Interviewer: What is the target, and where does the binder sit?

Designer: It is a Nitrosopumilus output domain-containing protein from Nitrososphaerota, possibly just one domain of it. The binder, a nanobody, sits against a largely helical surface and an adjoining loop. All structures and changes in binding here come from computation, not measurement.

Interviewer: The target sequence is: MRDLLKQYQCGELGYGDDRIKKALVTVTIEKILLDMGKTVYDKVIEKLNKNYNCYLTDCYENPEYLSKLLNELFGNASRSITKSIAEHLTEFETKESISRFVKVINH

The starting nanobody is: QVQLVESGGGLVQAGDSLRLSCAASGRTSSILAMGWFRQAPGKERERVASILLYLGDADYADSVKGRFTISRDNAKRTLYLQMNTLKPEDTAVYYCAARTLYREAYWGQGTQVTVSS

Co-folded model of the target and the binder:
């Protein structure tokens, strides 16, 4: 698999590979948190803003913020959350930036 | 399952403006990107504009850059295309499209835009 853009007609969207990867990671995090519940999602968003002055989209470049926050909020249960995020990103781990993101959140 | 429904097309004169809307429903939380495509009779479908959700990055075909603006509302269920300074060559059926996390692409049924000289 060469590129997500090429596989799903990504040339029709006009975006470079890195922007697609950032969007993919961001939407994946959001989906997993919302699947757990809106209250969980809202708390994570609030903590990202208060602790790190950042938004969900900033977790792509700062995966340690997400991992620290999830551990603070959920303790041992944070592992199931970060594992679920990683599972949705498995086929993209040939890309170094996604592999690094997954490695950091599962540290 | 994502359903996309376009509206706002019509007959206008060259130089006029028009705003297209695309209402998205169903499993919309999985949408990664959305866009507008158009197809004139006898031509291949071409990308007009696209936007990455949450990042907000917009990209435009050269033929519409500076005249068209893609956007979406705060509720994240409606995509817009503001079309200014319309030309006869903008005449086409305009389609809304969405791409999901699951490598799925969804298309609306289209809305006709006709620009008379």
């Amino acid at each position: 698999m060469r590129d997500l853009l090429k596989q799903y007609q990504c040339g029709e969207l006009g975006y470079g590979d890195d922007r697609i990867k950032k969007a993919l990671v961001t939407v994946t995090i959001e989906k997993i948190l919302l699947d757990m519940g809106k209250t969980v999602y809202d708390k994570v968003i609030e903590k990202l803003n208060k602790n790190y002055n950042c938004y969900l989209t900033d977790c792509y470049e700062n995966p340690e913020y997400l991992s620290k926050l999830l551990n603070e909020l959920f303790g041992n249960a944070s592992r199931s959350i970060t594992k679920s995020i990683a599972e949705h990103l498995t086929e993209f781990e040939t890309k170094e930036s996604i592999s690094r993101f997954v490695k950091v959140i599962n540290h | 399952q994502v359903q996309l429904v376009e509206s706002g097309g019509g007959l206008v004169q060259a130089g006029d403006s028009l705003r297209l809307s695309c209402a998205a429903s169903g499993r919309t939380s999985s949408i990664l990107a959305m866009g507008w495509f158009r197809q004139a009779p006898g031509k291949e479908r071409e990308r007009v504009a696209s936007i990455l959700l949450y990042l907000g990055d917009a990209d435009y075909a050269d033929s519409v850059k500076g005249r068209f603006t893609i956007s979406r509302d705060n509720a994240k269920r409606t995509l817009y295309l503001q079309m200014n300074t319309l030309k006869p060559e903008d005449t086409a059926v305009y389609y809304c499209a969405a791409r999901t996390l699951y490598r799925e692409a969804y298309w609306g049924q289209g809305t006709q835009v006709t620009v008379s000289s």

Numbering runs sequentially along each chain, without an antibody scheme. What does L52I do in the binder's CDR2?

Designer: It is predicted to impair binding. L52 lies against the target's Y15 and R19, with a backbone hydrogen bond to Y15. With isoleucine, the model cannot place the binder reliably.

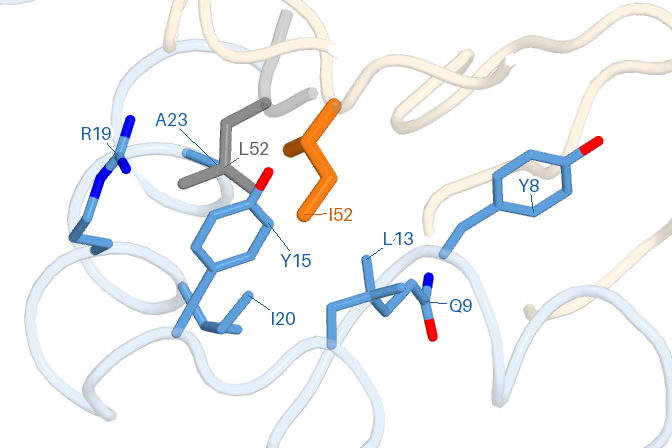
L52I near the target's Y15, R19 and I20, with the old side chain gray, the new one orange and target residues blue. Each close-up shows one of several predicted models, with close polar atoms joined by dashes; a bond that most other predictions lack is treated as absent in the text.

Interviewer: And L101Y, in CDR3?

Designer: This mutant is predicted to bind more weakly. L101 touches the target's V27, and tyrosine yields no dependable complex, perhaps because its ring is too large.

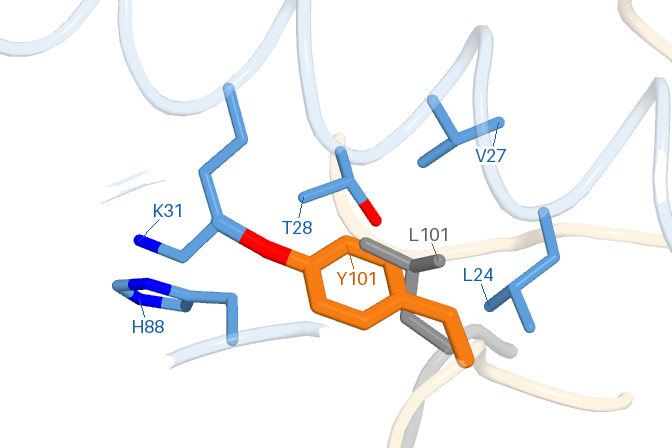
L101Y beside the target's L24, V27 and K31.

Interviewer: What about L52V?

Designer: The predicted effect is negative, and the binding position becomes uncertain. In this design, a side chain that branches close to the backbone may disturb leucine's fit against the target's Y15 and R19.

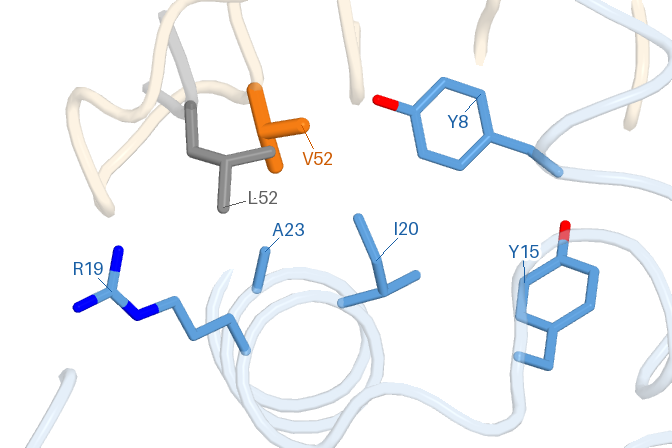
L52V with the target's Y15, R19 and I20.

Interviewer: How does D57L fare in CDR2?

Designer: It is predicted to destabilize the complex. D57 contacts the target's Y15 and forms a salt bridge with R19. Leucine cannot pair with that charge, which may be why no clear arrangement emerges.

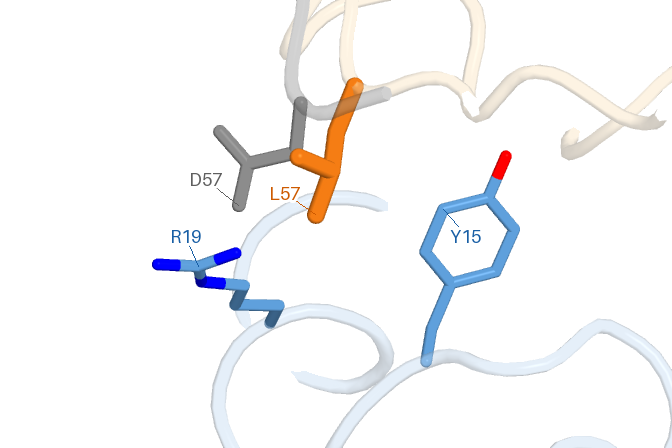
D57L near the target's Y15 and R19.

Interviewer: And L101W?

Designer: It is less likely to bind, by the model, which finds no convincing placement. As with tyrosine, an aromatic ring may be too bulky beside the target's V27.

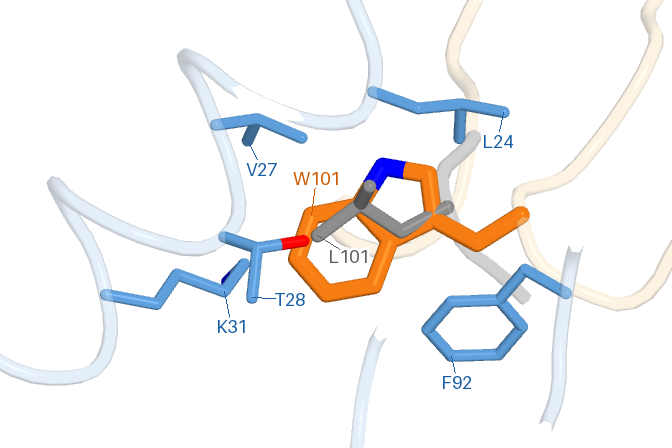
L101W beside the target's L24, V27 and F92.

Interviewer: What happens with D57E/L101V?

Designer: The pair is predicted to bind more tightly and becomes the best design so far. E57 keeps the backbone hydrogen bond to the target's Y15 and the salt bridge to R19. The smaller V101 trades V27 for the hydrophobic L24 and F92. The binder shifts, bringing its F37 against L13 and its Y102 against F92, while its Y54 loses a hydrogen bond to E30. Neither mutation can be credited alone.

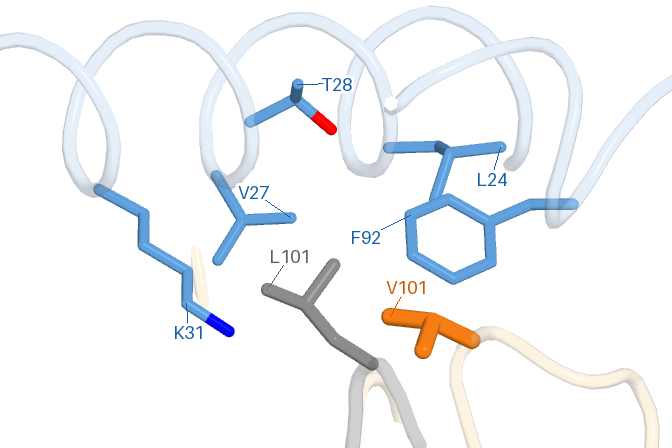
L101V among the target's L24, V27 and F92.

Interviewer: Building on that, what about Y54V/R99L?

Designer: This is predicted to improve binding, and both mutations carry forward. In CDR2, Y54 touches just the target's V27 by this stage, whereas valine meets A23, T26 and V27. In CDR3, R99 only grazes L13, while leucine settles against C10 and L13. Both seem to match nonpolar surfaces better, though their contributions cannot be separated.

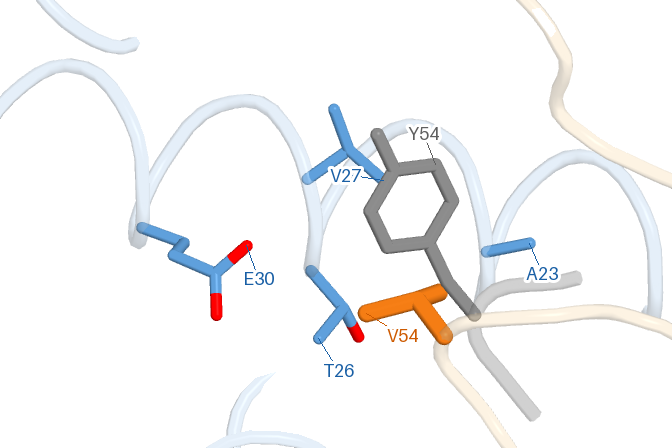
Y54V beside the target's A23, T26 and V27.

Interviewer: And L55W/R103V?

Designer: That mutant is predicted to bind much more weakly. In CDR2, tryptophan keeps L55's contacts with the target's K22, A23 and T57 and adds R19. In CDR3, valine reaches F92 but gives up R103's salt bridges to D17 and E93. Losing those charge pairs is a plausible cause, though tryptophan may contribute.

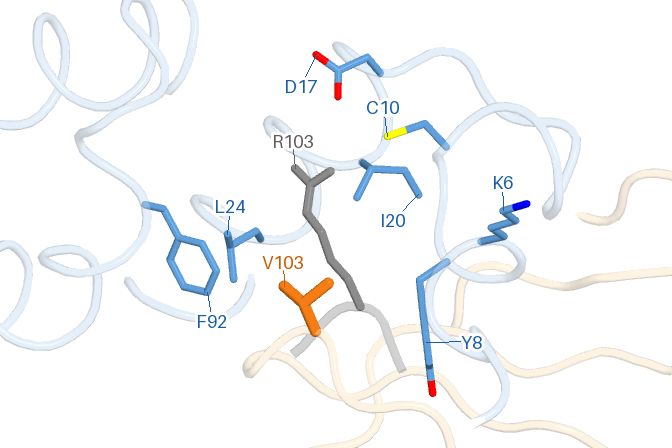
R103V near the target's D17, I20 and F92.

Interviewer: What does V54R do?

Designer: Predicted binding is essentially unchanged, so valine stays. Arginine gains a salt bridge to the target's E30 but loses A23, and the binder's L99 and R103 leave C10. Gains and losses may cancel.

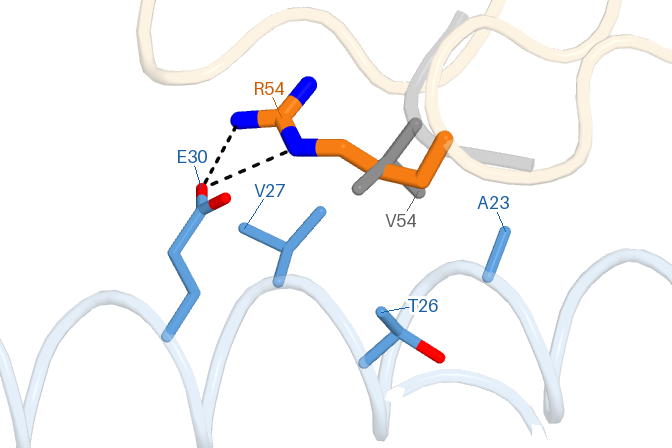
V54R with the target's A23, V27 and E30.

Interviewer: How about L52I on the best design so far?

Designer: Here it is predicted to stabilize the complex, and it is kept. Isoleucine still touches the target's Y15 but loses the backbone hydrogen bond and the R19 contact, while the binder's Y102 gains a hydrogen bond to E91. The local contacts do not explain the gain. Since the same mutation is unfavorable in the starting design, its effect apparently depends on the surrounding residues and the shifted binding position.

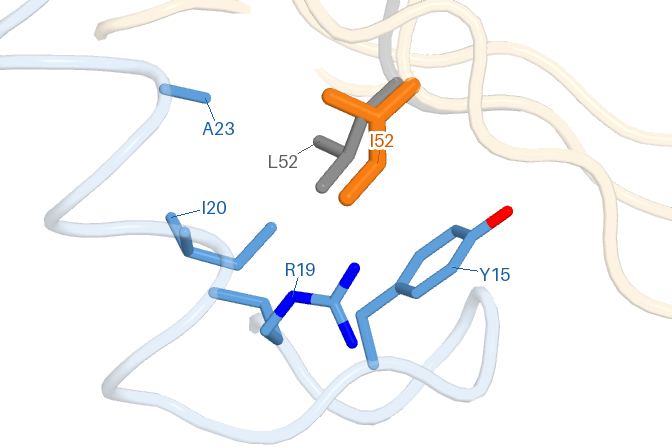
L52I beside the target's Y15, R19 and I20.

Interviewer: What about L32Y/E57S?

Designer: The predicted effect is strongly negative, with no trustworthy complex. L32, in CDR1, nestles among the target's I20, A23, L24 and V27, where tyrosine may not fit. Serine also lacks the charge that pairs E57 with R19. Either could be responsible.

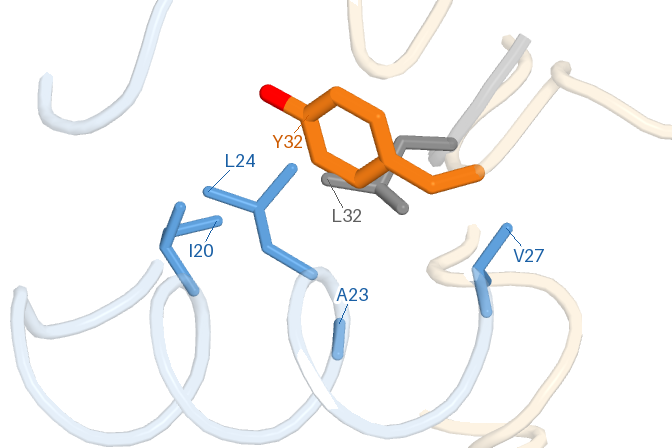
L32Y among the target's I20, A23, L24 and V27.

Interviewer: And L32V/E57W?

Designer: It is far less likely to bind, by the model, and its placement is again uncertain. Valine may underfill the hydrophobic patch, while tryptophan replaces the acid facing the target's R19 with a bulky ring. The two effects cannot be untangled.

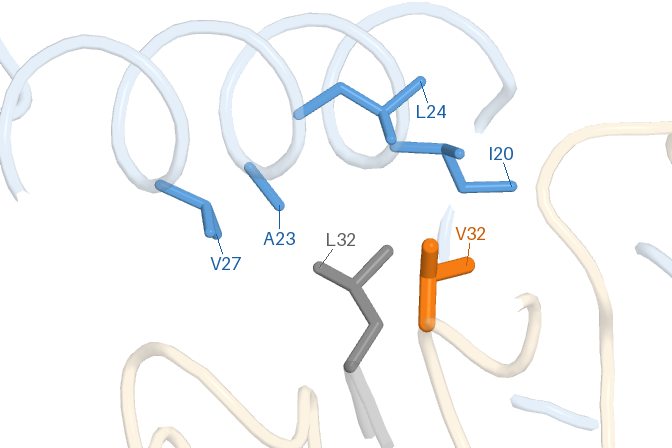
L32V facing the target's I20, A23, L24 and V27.

Interviewer: What comes of A33Q/G35N, in CDR1?

Designer: It is predicted to impair binding. Both original residues merely brush the target's L13. Glutamine reaches I20 and asparagine hydrogen bonds to Y8, but the binder shifts. Its S50 loses a backbone hydrogen bond to Y15, and its L32 leaves I20. The larger side chains may displace a better fit.

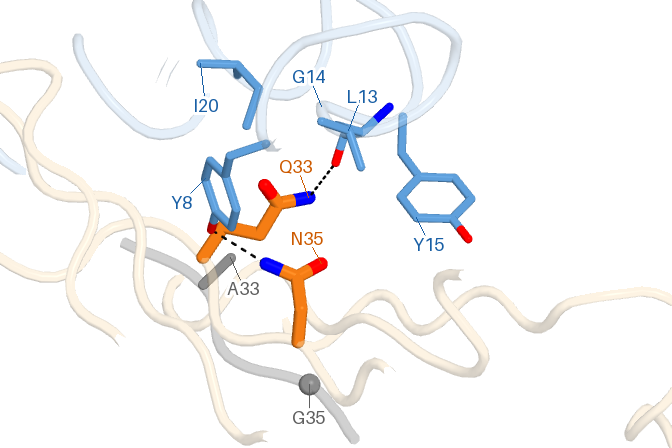
A33Q/G35N near the target's Y8, L13 and I20.

Interviewer: And L32R/Y102K?

Designer: The pair is predicted to destabilize the complex greatly, leaving no credible arrangement. Arginine brings charge to L32's hydrophobic patch, and lysine removes the CDR3 ring that lies against the target's E91 and F92. Both are plausible costs.

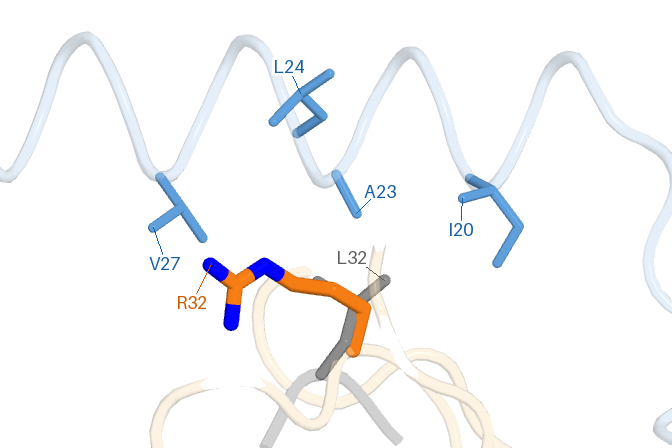
L32R beside the target's I20, A23, L24 and V27.

Interviewer: How does S50W/L99W do?

Designer: It is predicted to bind far more weakly. In CDR2, W50 still touches the target's Y15 but loses serine's hydrogen bonds to it. W99 keeps C10 and L13 and adds I20, yet the binder's L32 loses I20 and V27, and its Y102 loses the hydrogen bond to E91. Together the rings may crowd the interface.

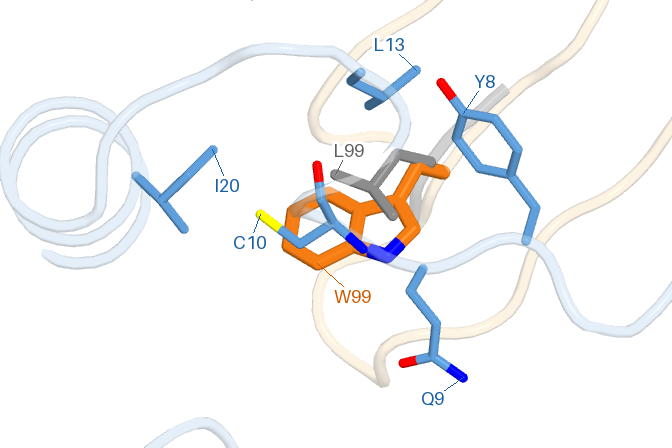
L99W with the target's C10, L13 and I20.

Interviewer: What about Y102G alone?

Designer: The predicted effect is negative. Tyrosine hydrogen bonds to the target's E91 and rests against E91 and F92, whereas glycine hardly reaches F92. This suggests the side chain matters, although glycine could also loosen the loop.

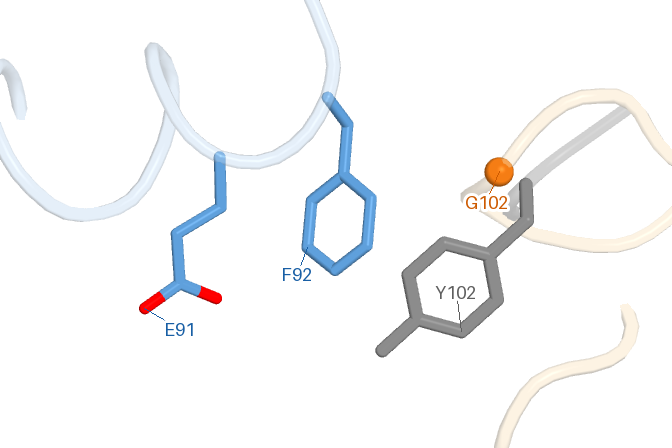
Y102G near the target's E91 and F92.

Interviewer: And R103Y?

Designer: This mutant is predicted to bind more weakly. Tyrosine touches the target's K6, C10, I20 and F92 but forfeits the salt bridges to D17 and E93. Broader contact apparently does not replace charge pairing here.

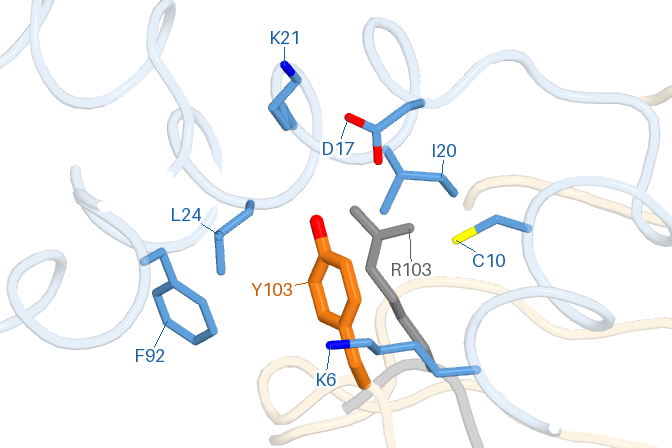
R103Y among the target's K6, D17, I20 and F92.

Interviewer: What happens with L55E/R103Y?

Designer: It is predicted to impair binding severely. Y103 again lacks the salt bridges. E55 gains one with the target's R19 but abandons K22 and A23. Since the pair fares worse than R103Y alone, glutamate seems to add a cost, perhaps by giving up leucine's nonpolar contacts.

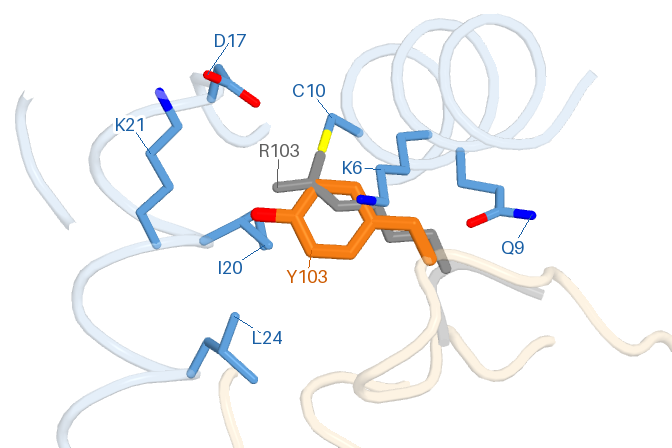
R103Y beside the target's K6, C10, D17 and I20.

Interviewer: And A105K, in CDR3?

Designer: It is predicted to bind more tightly and is kept. Alanine has no consistent contact, while the longer lysine hydrogen bonds to the backbone of the target's C10 and touches G11, plausibly adding an anchor. Meanwhile, the binder's D59 takes over the R19 salt bridge from E57 and hydrogen bonds to Y15.

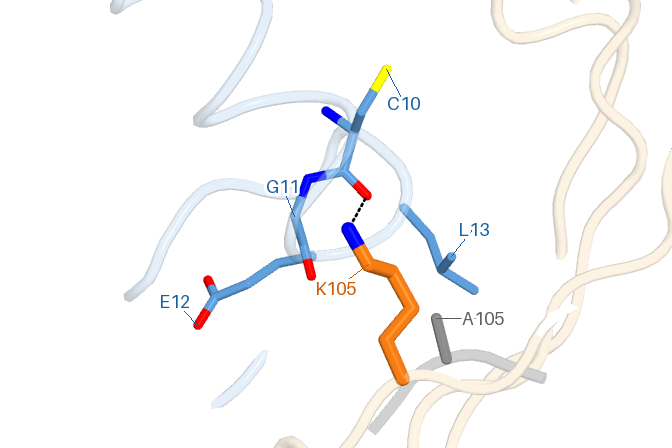
A105K near the target's C10, G11 and E12.

Interviewer: Which design is best overall?

Designer: The one carrying L52I/Y54V/D57E/R99L/L101V/A105K. It is predicted to bind much more tightly than the starting nanobody, and its interface is modelled with confidence.

Its sequence is: QVQLVESGGGLVQAGDSLRLSCAASGRTSSILAMGWFRQAPGKERERVASIILVLGEADYADSVKGRFTISRDNAKRTLYLQMNTLKPEDTAVYYCAALTVYREKYWGQGTQVTVSS

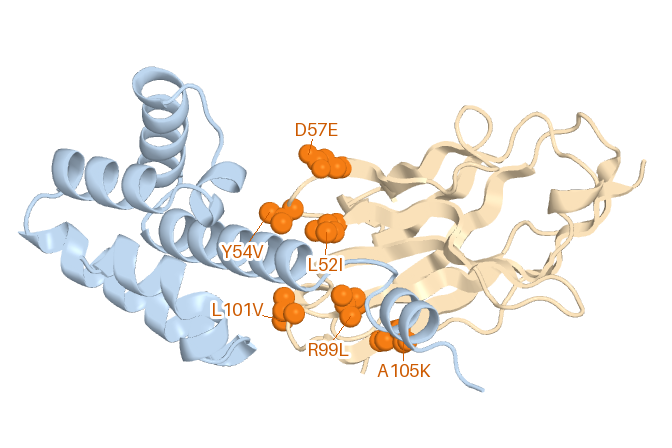
The final complex, with the target pale blue, the binder pale orange and side chains that differ from the start as orange spheres.

Interviewer: So what does this target want from a binder?

Designer: The predictions favor modestly sized hydrophobic residues against the target's A23, L24, V27 and F92, supplied by the binder's L32, V54, L55 and V101, with L99 against L13 and I20. Around the target's Y15, they favor a small hydrogen-bonding residue at binder position 50, leucine or isoleucine at 52 depending on context, and acids at 57 and 59, near R19. In CDR3, they favor tyrosine at 102 for the target's E91 and F92, arginine at 103 for the acidic E12, D17 and E93, and lysine at 105 for the C10 backbone.

They disfavor aromatic rings at 101, glutamate at 55, and losing the ring at 102 or the charge at 103. Replacing L32, enlarging 33 and 35, or putting tryptophan at 50 and 99 also looks unfavorable, though that evidence comes only from paired mutations. In these predictions, a new contact often fails to help when it displaces existing ones.